The chemical problem at this site was how to cover a broad, greasy surface while also satisfying the polar groups scattered across it. The target, a bacterial C-type lectin domain-containing protein, presented a largely hydrophobic N-terminal helix, along with strands and loops that mixed nonpolar side chains with hydroxyls, amides and exposed backbone. The binder was a 64-residue minibinder with three helices. All the structures and binding effects described here came from a structure prediction model, and none was measured at the bench.

Target sequence: MLFSIYRRIGLVLGLSLLLVNAAYSYTLLNSTLWSVNGHLYQVYGGSSSWEDAAAFANTVTVPGFYNGYLATVHSADENAVITSLLTLPAWLGGYQPPGELDPNANWRWVSGEPWTYTNWYPGQPNDYLGPGSEQYLVIYTNGMWHDYPQGTRPSFVVELNPVPDPASIVGLGAGLAGLLLRRRKR

Starting binder: MEPFTRDEILDMIRSALRVIYDQGNVAAIEHVAQFLTEEQGLTDDQFEALFDEALERVAAEVHA

The two are predicted to dock like this:
């Protein structure tokens, strides 16, 4: 299947493709820096549950940024930036606490930021598989949101916040400041 | 989770083809193919038919 697909992509789109070995822990599929907030957004593939994606996101490091987290969304413009990167449905950093039975209640961001902006597909969230399931936020490639069970394995979005200019912090002299885990999204 | 519609599946494939065309990152289509055939239960023939349709759409977009 894959060789036929690559050959057809090359012939029809007029591309010379490099075949890379894409075996696979998590693969960075797409990335952008959003000039409005200075945040880095990365889309990963590799078939991950929400909990595994959240744990991996916290290990992602990029020079000049705090450690990553599953992306949180606070405006239509931010939602559109993330949407432009997607090739699959993707986990975002939204979740309901354990034991929540109402699909509309008590959504939270992993960052602890207020839950205010939403972009639910009409009729979502709906606990499609039944009440009492832990529910996790997914964004579709059209930018609209759905609730998913933990065991679904889409892509996921990692957000990274910039560290303030190192010249104003005085590098290694701020060693104790390196204990600052992560700045909240403004 | 509701089953994906035909249009949603086409949009996944189209988006992956755009990543390949714009950036050269071929892994994008591999992950879409894996998700649709291994997680969502499409046969290889079903995927390839939708892939051919999406490829024609993207070709029209980038060659227009």
């Amino acid at each position: 299947m894959l060789f036929s697909i690559y050959r057809r992509i090359g012939l029809v789109l007029g591309l010379s493709l490099l075949l890379v070995n894409a075996a696979y822990s998590y693969t960075l599929l797409n990335s952008t820096l959003w000039s409005v907030n200075g945040h880095l957004y990365q889309v990963y593939g590799g078939s991950s549950s929400w909990e595994d994606a959240a744990a991996f996101a916290n290990t992602v490091t990029v020079p000049g940024f705090y450690n990553g987290y599953l992306a949180t969304v606070h405006s239509a413009d931010e939602n559109a930036v993330i949407t432009s990167l997607l090739t699959l449905p993707a986990w975002l950093g939204g979740y309901q606490p354990p034991g929540e039975l109402d699909p509309n209640a008590n959504w939270r961001w992993v960052s602890g930021e207020p839950w205010t902006y939403t972009n639910w597909y009409p009729g979502q969230p709906n606990d499609y598989l039944g009440p009492g399931s832990e529910q996790y936020l997914v964004i579709y490639t059209n930018g609209m949101w759905h609730d998913y069970p933990q065991g679904t394995r889409p892509s996921f979005v990692v957000e990274l916040n910039p560290v303030p200019d190192p010249a104003s912090i005085v590098g290694l002299g701020a060693g104790l400041a390196g204990l600052l885990l992560r700045r909240r999204k403004r | 989770m509701e089953p994906f519609t035909r249009d949603e599946i086409l949009d996944m494939i189209r988006s992956a083809l755009r990543v390949i065309y714009d950036q050269g990152n071929v892994a994008a289509i591999e992950h879409v193919a894996q998700f649709l055939t291994e997680e969502q239960g499409l046969t290889d023939d079903q995927f390839e038919a939708l892939f051919d349709e999406a490829l024609e759409r993207v070709a029209a977009e980038v060659h227009a």

## Round 1: Glu2Pro + Ala27Leu + His31Val

What Glu2Pro + Ala27Leu + His31Val did, basically, was reduce predicted binding relative to the starting design. In the binder's N-terminal loop, Pro2 gave up the glutamate's hydrogen bonds to target Gln124 and Asn126. In helix 2, Leu27 gained packing against target Val20 and Thr27, while Val31 lost the histidine's hydrogen bond to the target Gly46 backbone. No single edit could be blamed, and the combination was dropped.

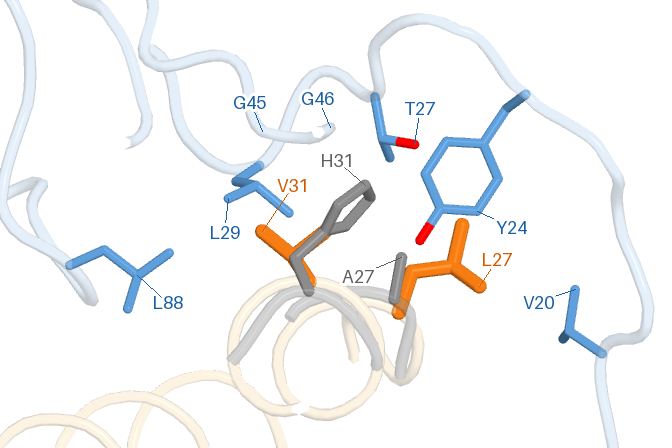
His31Val and Ala27Leu near target Val20, Thr27, Leu29, Gly45 and Gly46, with old side chains in gray, new ones in orange and target residues in blue. In every panel, a dashed line is a polar contact in that particular model; the description keeps to bonds found in a majority of the models.

## Round 2: Gln23Glu + Glu39Lys

The model suggested that Gln23Glu + Glu39Lys severely hindered recognition of the target. Binder Gln23, in helix 1, had hydrogen-bonded to target Asn30, and Glu39, in helix 2, had rested against target Arg153. The variant could not be placed reliably, so any explanation was inference: glutamate lacks the amide's hydrogen bond donor, and lysine would put a positive charge beside an arginine.

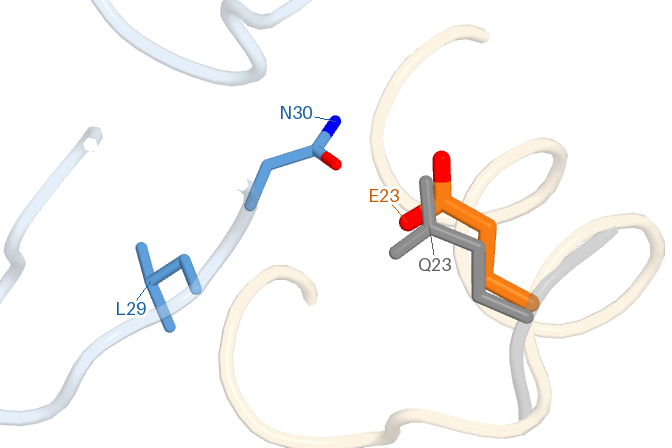
Gln23Glu, overlaid on the earlier design's pose, beside target Leu29 and Asn30.

## Round 3: Ala16Pro + Leu17Lys

With Ala16Pro + Leu17Lys, the complex was predicted to be far looser than with the starting design. These helix 1 positions had touched target Thr87 and Ile9, respectively. No trustworthy pose emerged, but proline may have disrupted the helix, and lysine would be costly to bury against an isoleucine.

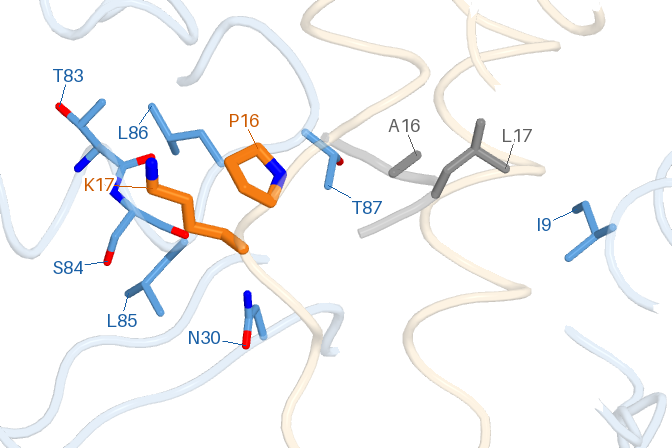
Leu17Lys and Ala16Pro, overlaid on the earlier design's pose, with target Ile9, Asn30 and Thr83 through Thr87.

## Round 4: Phe35Trp + Phe47Tyr

Adding Phe35Trp + Phe47Tyr made the computed binding weaker. Binder Phe35, in helix 2, had nestled against target Leu88, Arg153 and Pro154, and Phe47, in helix 3, against target Met1 and Ile5. The new contacts were too uncertain to read, though a bulkier ring or an added hydroxyl could have fitted these patches poorly.

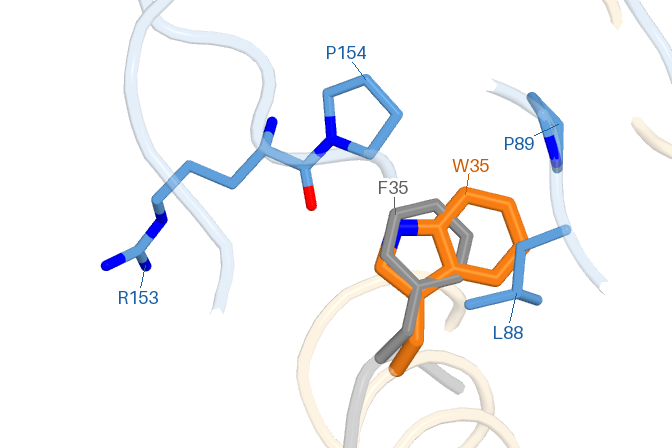
Phe35Trp among target Leu88, Pro89, Arg153 and Pro154.

## Round 5: Pro3Met

The mutant here was Pro3Met, and predicted binding diminished. Pro3, in the binder's N-terminal loop, had only grazed target Tyr128, and methionine found no stable partner. Further along, binder Glu8 lost contact with target Tyr140, and Asp11 lost its hydrogen bond to target Thr141. Proline's rigidity may have helped position this stretch.

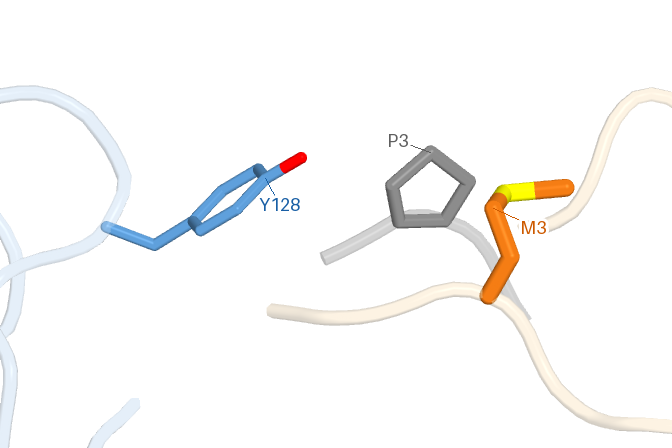
Pro3Met near target Tyr128.

## Round 6: Gln34Glu

What was modeled in this case was Gln34Glu, and it appeared to leave binding unaffected. Either side chain at this helix 2 position merely brushed target Ser47, so the added charge probably stayed in water.

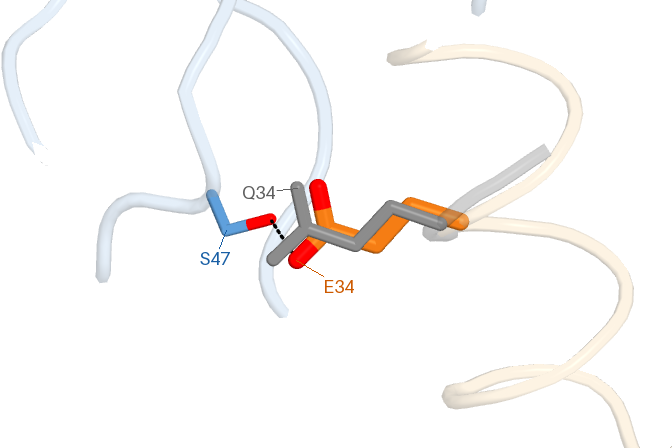
Gln34Glu beside target Ser47.

## Round 7: Ala16Ser

Ala16Ser basically left predicted binding as it was. Serine sat against target Thr87 just as alanine had, suggesting that this spot in helix 1 had room for a small hydroxyl but little use for it.

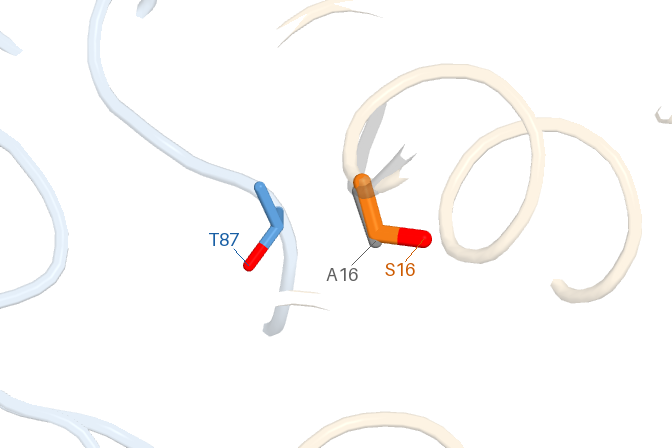
Ala16Ser beside target Thr87.

## Round 8: Glu30Asp

The model suggested that Glu30Asp did not appreciably affect recognition. The shorter acid in helix 2 stayed against target Leu2 and added packing and a hydrogen bond to target Tyr6. An exposed hydrogen bond often just replaces one to water, which may be why nothing came of it. The starting binder remained the best design so far.

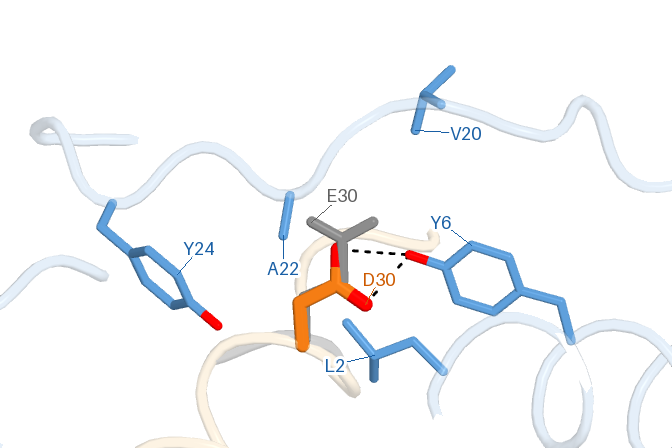
Glu30Asp with target Leu2, Tyr6 and Tyr24.

## Round 9: Glu2Pro + Ser15Arg + Ala27Leu

The binder bearing Glu2Pro + Ser15Arg + Ala27Leu was predicted to form a tighter complex than the starting design. In helix 1, Ser15 had simply leaned on target Thr87. Arginine kept that contact, lay against target Thr141, and hydrogen-bonded to the target backbone at Thr83, Leu86 and Thr141. A long side chain tipped with donors suits such a spread of carbonyls. Binder Leu27 met target Thr27, while Pro2 again forfeited the glutamate's hydrogen bonds.

Since the other edits had also appeared in round 1, Arg15 was a plausible source of the gain, although it was not tested alone. All three edits were carried forward.

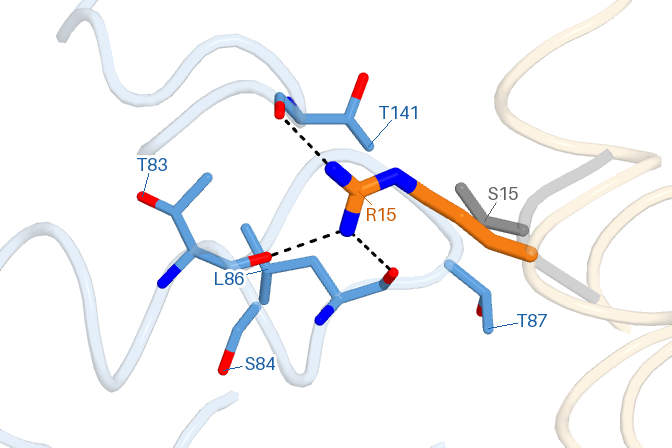
Ser15Arg with target Thr83, Leu86, Thr87 and Thr141.

## Round 10: Arg15Pro

Putting Arg15Pro into the best design so far made expected binding far weaker. Proline still touched target Thr87, but the arginine's hydrogen bonds to the target backbone vanished. It may also have distorted helix 1, so the drop was not a clean measure of those bonds. Arg15 stayed.

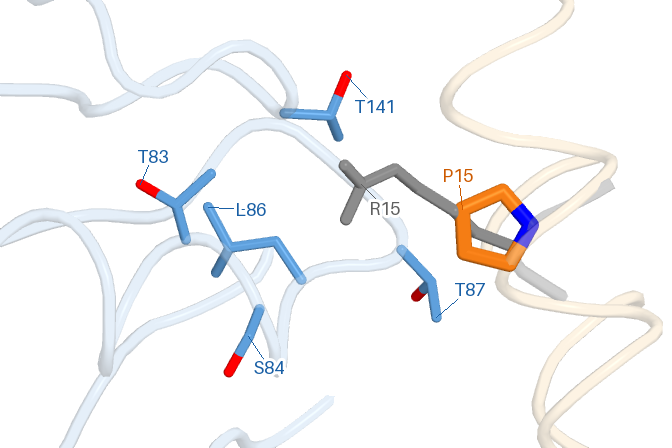
Arg15Pro with target Thr83, Leu86, Thr87 and Thr141.

## Round 11: His63Trp

In the His63Trp mutant, predicted binding was preserved. At the end of helix 3, histidine had skimmed target Val12 and Leu13, whereas tryptophan settled onto Leu13 and hydrogen-bonded to the Val12 backbone. Helix ends often fray, which might have limited the value of those contacts. The edit was not kept.

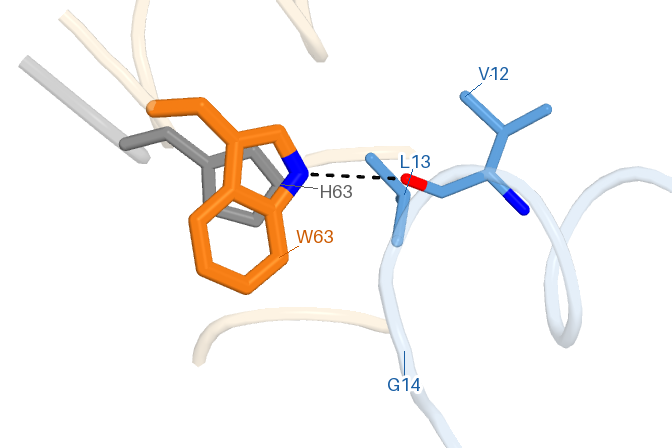
His63Trp beside target Val12, Leu13 and Gly14.

## Round 12: Ala16Ser + Val58Phe

Modeled next was Ala16Ser + Val58Phe, which appeared to enhance binding. Binder position 16 remained in only glancing contact with target Thr87. In helix 3, Phe58 lay against target Leu13 as valine had, perhaps covering it more fully. Elsewhere, binder Gln23 gained a hydrogen bond to the target Leu29 backbone, and the binder's Val26 backbone lost one to target Tyr6.

Ala16Ser alone had been neutral in round 7, which pointed toward Phe58, albeit on a different background. Both edits joined the best design so far.

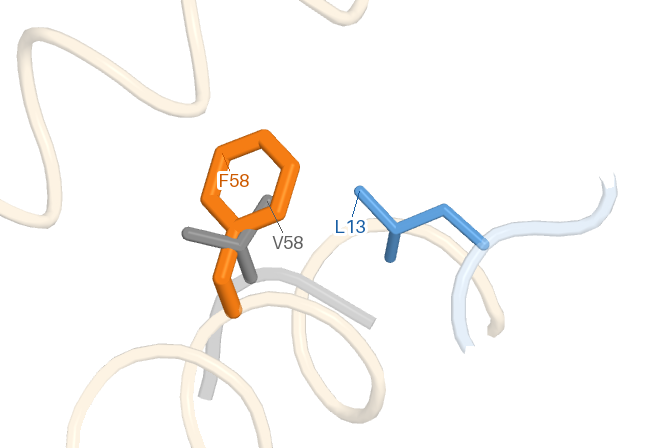
Val58Phe beside target Leu13.

## Round 13: Val19Tyr + Phe58Met

What Val19Tyr + Phe58Met did was sharply reduce predicted binding. In helix 1, Val19 had made only light contact, while tyrosine hydrogen-bonded to target Asn30 and the target Leu85 backbone. However, binder Gln23 lost its bonds to target Leu29 and Asn30, and binder Asn25 switched backbone partners from target Leu28 to Leu29. Met58 also failed to hold target Leu13. Crowding by the tyrosine, the lost helix 3 contact or both could have been responsible, and neither edit was kept.

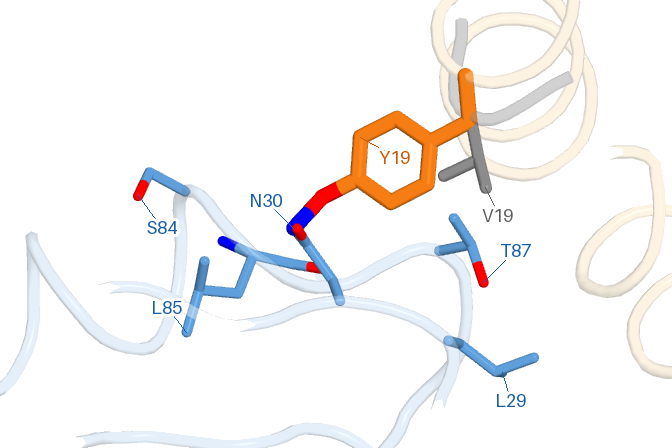
Val19Tyr with target Leu29, Asn30, Leu85 and Thr87.

## Round 14: Val32Ile

According to the model, Val32Ile hindered recognition of the target. Valine in helix 2 had fitted against both target Thr87 and Leu88, but isoleucine retained only Leu88. With such similar chemistry, the likely problem was a space too snug for the extra carbon, and Val32 stayed.

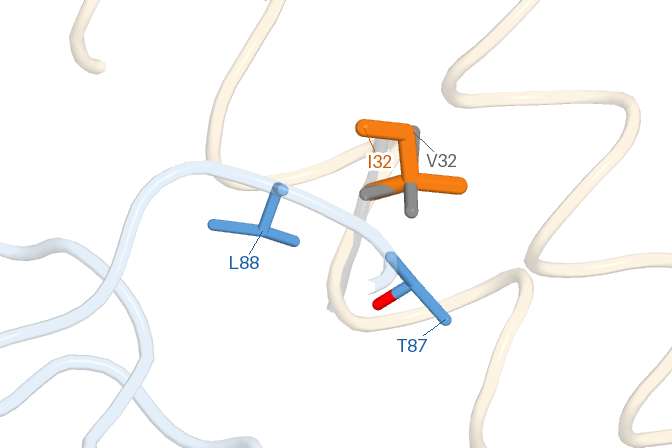
Val32Ile beside target Thr87 and Leu88.

## Round 15: Met1Gln + Glu39Gln + Phe58Leu

The modeled complex with Met1Gln + Glu39Gln + Phe58Leu was about as tight as with the best design so far. At the binder's N-terminus, Gln1 kept target Tyr148, let go of Thr152 and used its backbone to hydrogen-bond to target Glu134. Binder Gln39 bonded to the backbone of target Arg153, a residue that glutamate had only brushed, and Leu58 still covered target Leu13. The edits may have been individually neutral or may have offset one another. None was retained.

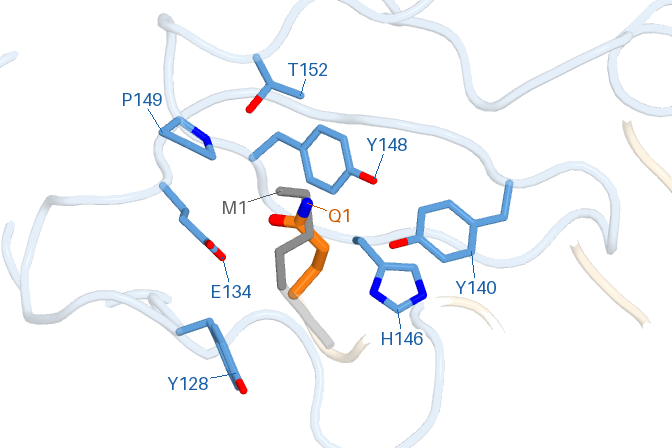
Met1Gln with target Glu134, Tyr148 and Thr152.

## Round 16: His31Val

Adding His31Val to the binder made predicted binding tighter. Histidine had hydrogen-bonded to target Thr27 and the Gly46 backbone while touching Leu29 and Gly45. Valine dispensed with those bonds and sat against target Tyr24 and Gly45. The binder's N-terminus also shifted, with Met1 reaching target Pro89 and Pro154 and Pro2 reaching target Tyr148, though Asp11 lost its bond to target Thr141.

A compact nonpolar group may have been cheaper to bury here than an imidazole. The same edit had been part of the losing set in round 1, before Arg15, Ser16 and Phe58 were present, so either the background mattered or its companions had masked it. This time it was kept.

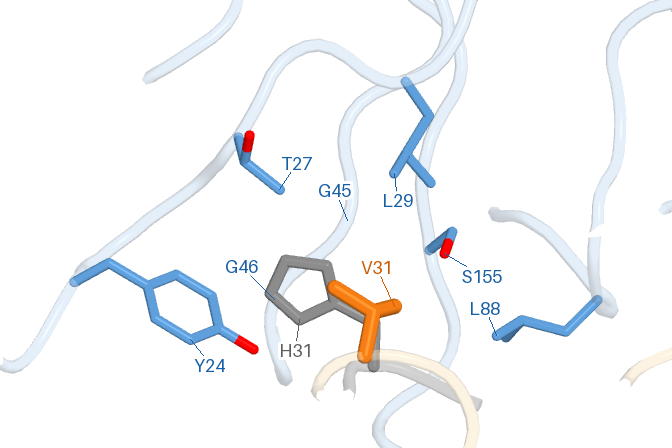
His31Val with target Tyr24, Thr27, Leu29, Gly45 and Gly46.

## Round 17: Asp11Thr + Val19Ile

For the mutant Asp11Thr + Val19Ile, computed binding diminished. In helix 1, position 11 hardly reached target Thr141 either way, while Ile19 added target Asn30 and Thr87 to valine's contact with Leu29. The N-terminal contacts gained in round 16 disappeared. The local contacts did not explain the decline, and the pair was discarded.

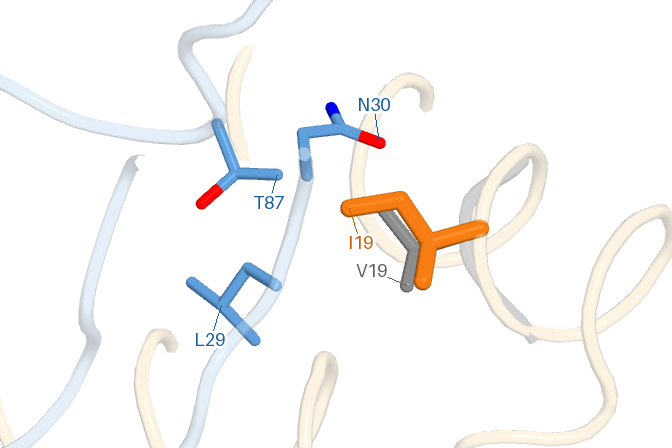
Val19Ile with target Leu29, Asn30 and Thr87.

## The final design and what the target favored

The overall best was the round 16 design, predicted to bind far better than the start and with a confidently modeled interface. It carried Glu2Pro + Ser15Arg + Ala16Ser + Ala27Leu + His31Val + Val58Phe.

Final binder: MPPFTRDEILDMIRRSLRVIYDQGNVLAIEVVAQFLTEEQGLTDDQFEALFDEALERFAAEVHA

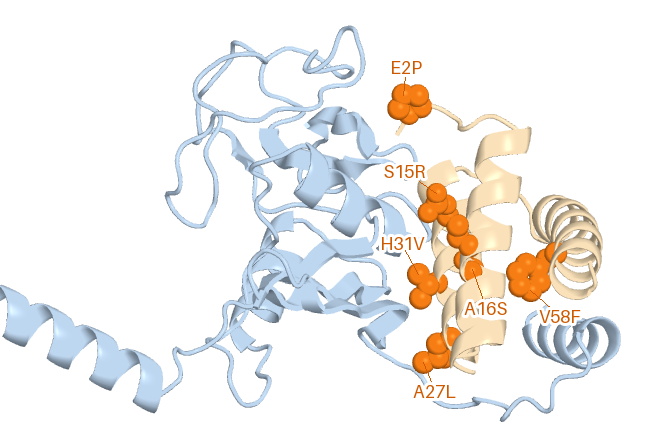
The whole final complex, with the target in pale blue, the binder in pale orange and side chains that differ from the start as orange spheres.

The predictions favored closely fitted hydrophobic coverage. Binder Leu17, Ile20, Ile29, Phe47, Phe51, Leu55 and Phe58 covered the target's N-terminal helix, with Glu48 and Asp52 forming salt bridges to target Arg8, though many of these positions were never varied. Binder Met12, Val32 and Phe35 covered the patch around target Leu88 and Pro89, while Leu27 and Val31 met target Tyr24. Valine was preferred at binder positions 31 and 32, and position 58 appeared to suit phenylalanine or possibly leucine.

For the polar parts, the predictions favored donors that reached the target backbone: arginine at binder position 15, and the amides of Gln23 and Asn25 along target Thr27 through Asn30.

They disfavored proline within helix 1, methionine in place of binder Pro3 and isoleucine at position 32. On the less direct evidence of combined edits, they also argued against lysine at binder positions 17 or 39, glutamate at 23, methionine at 58 and larger side chains at 19, 35 or 47. Extra contacts alone were a poor guide, since several edits added them without improving predicted binding.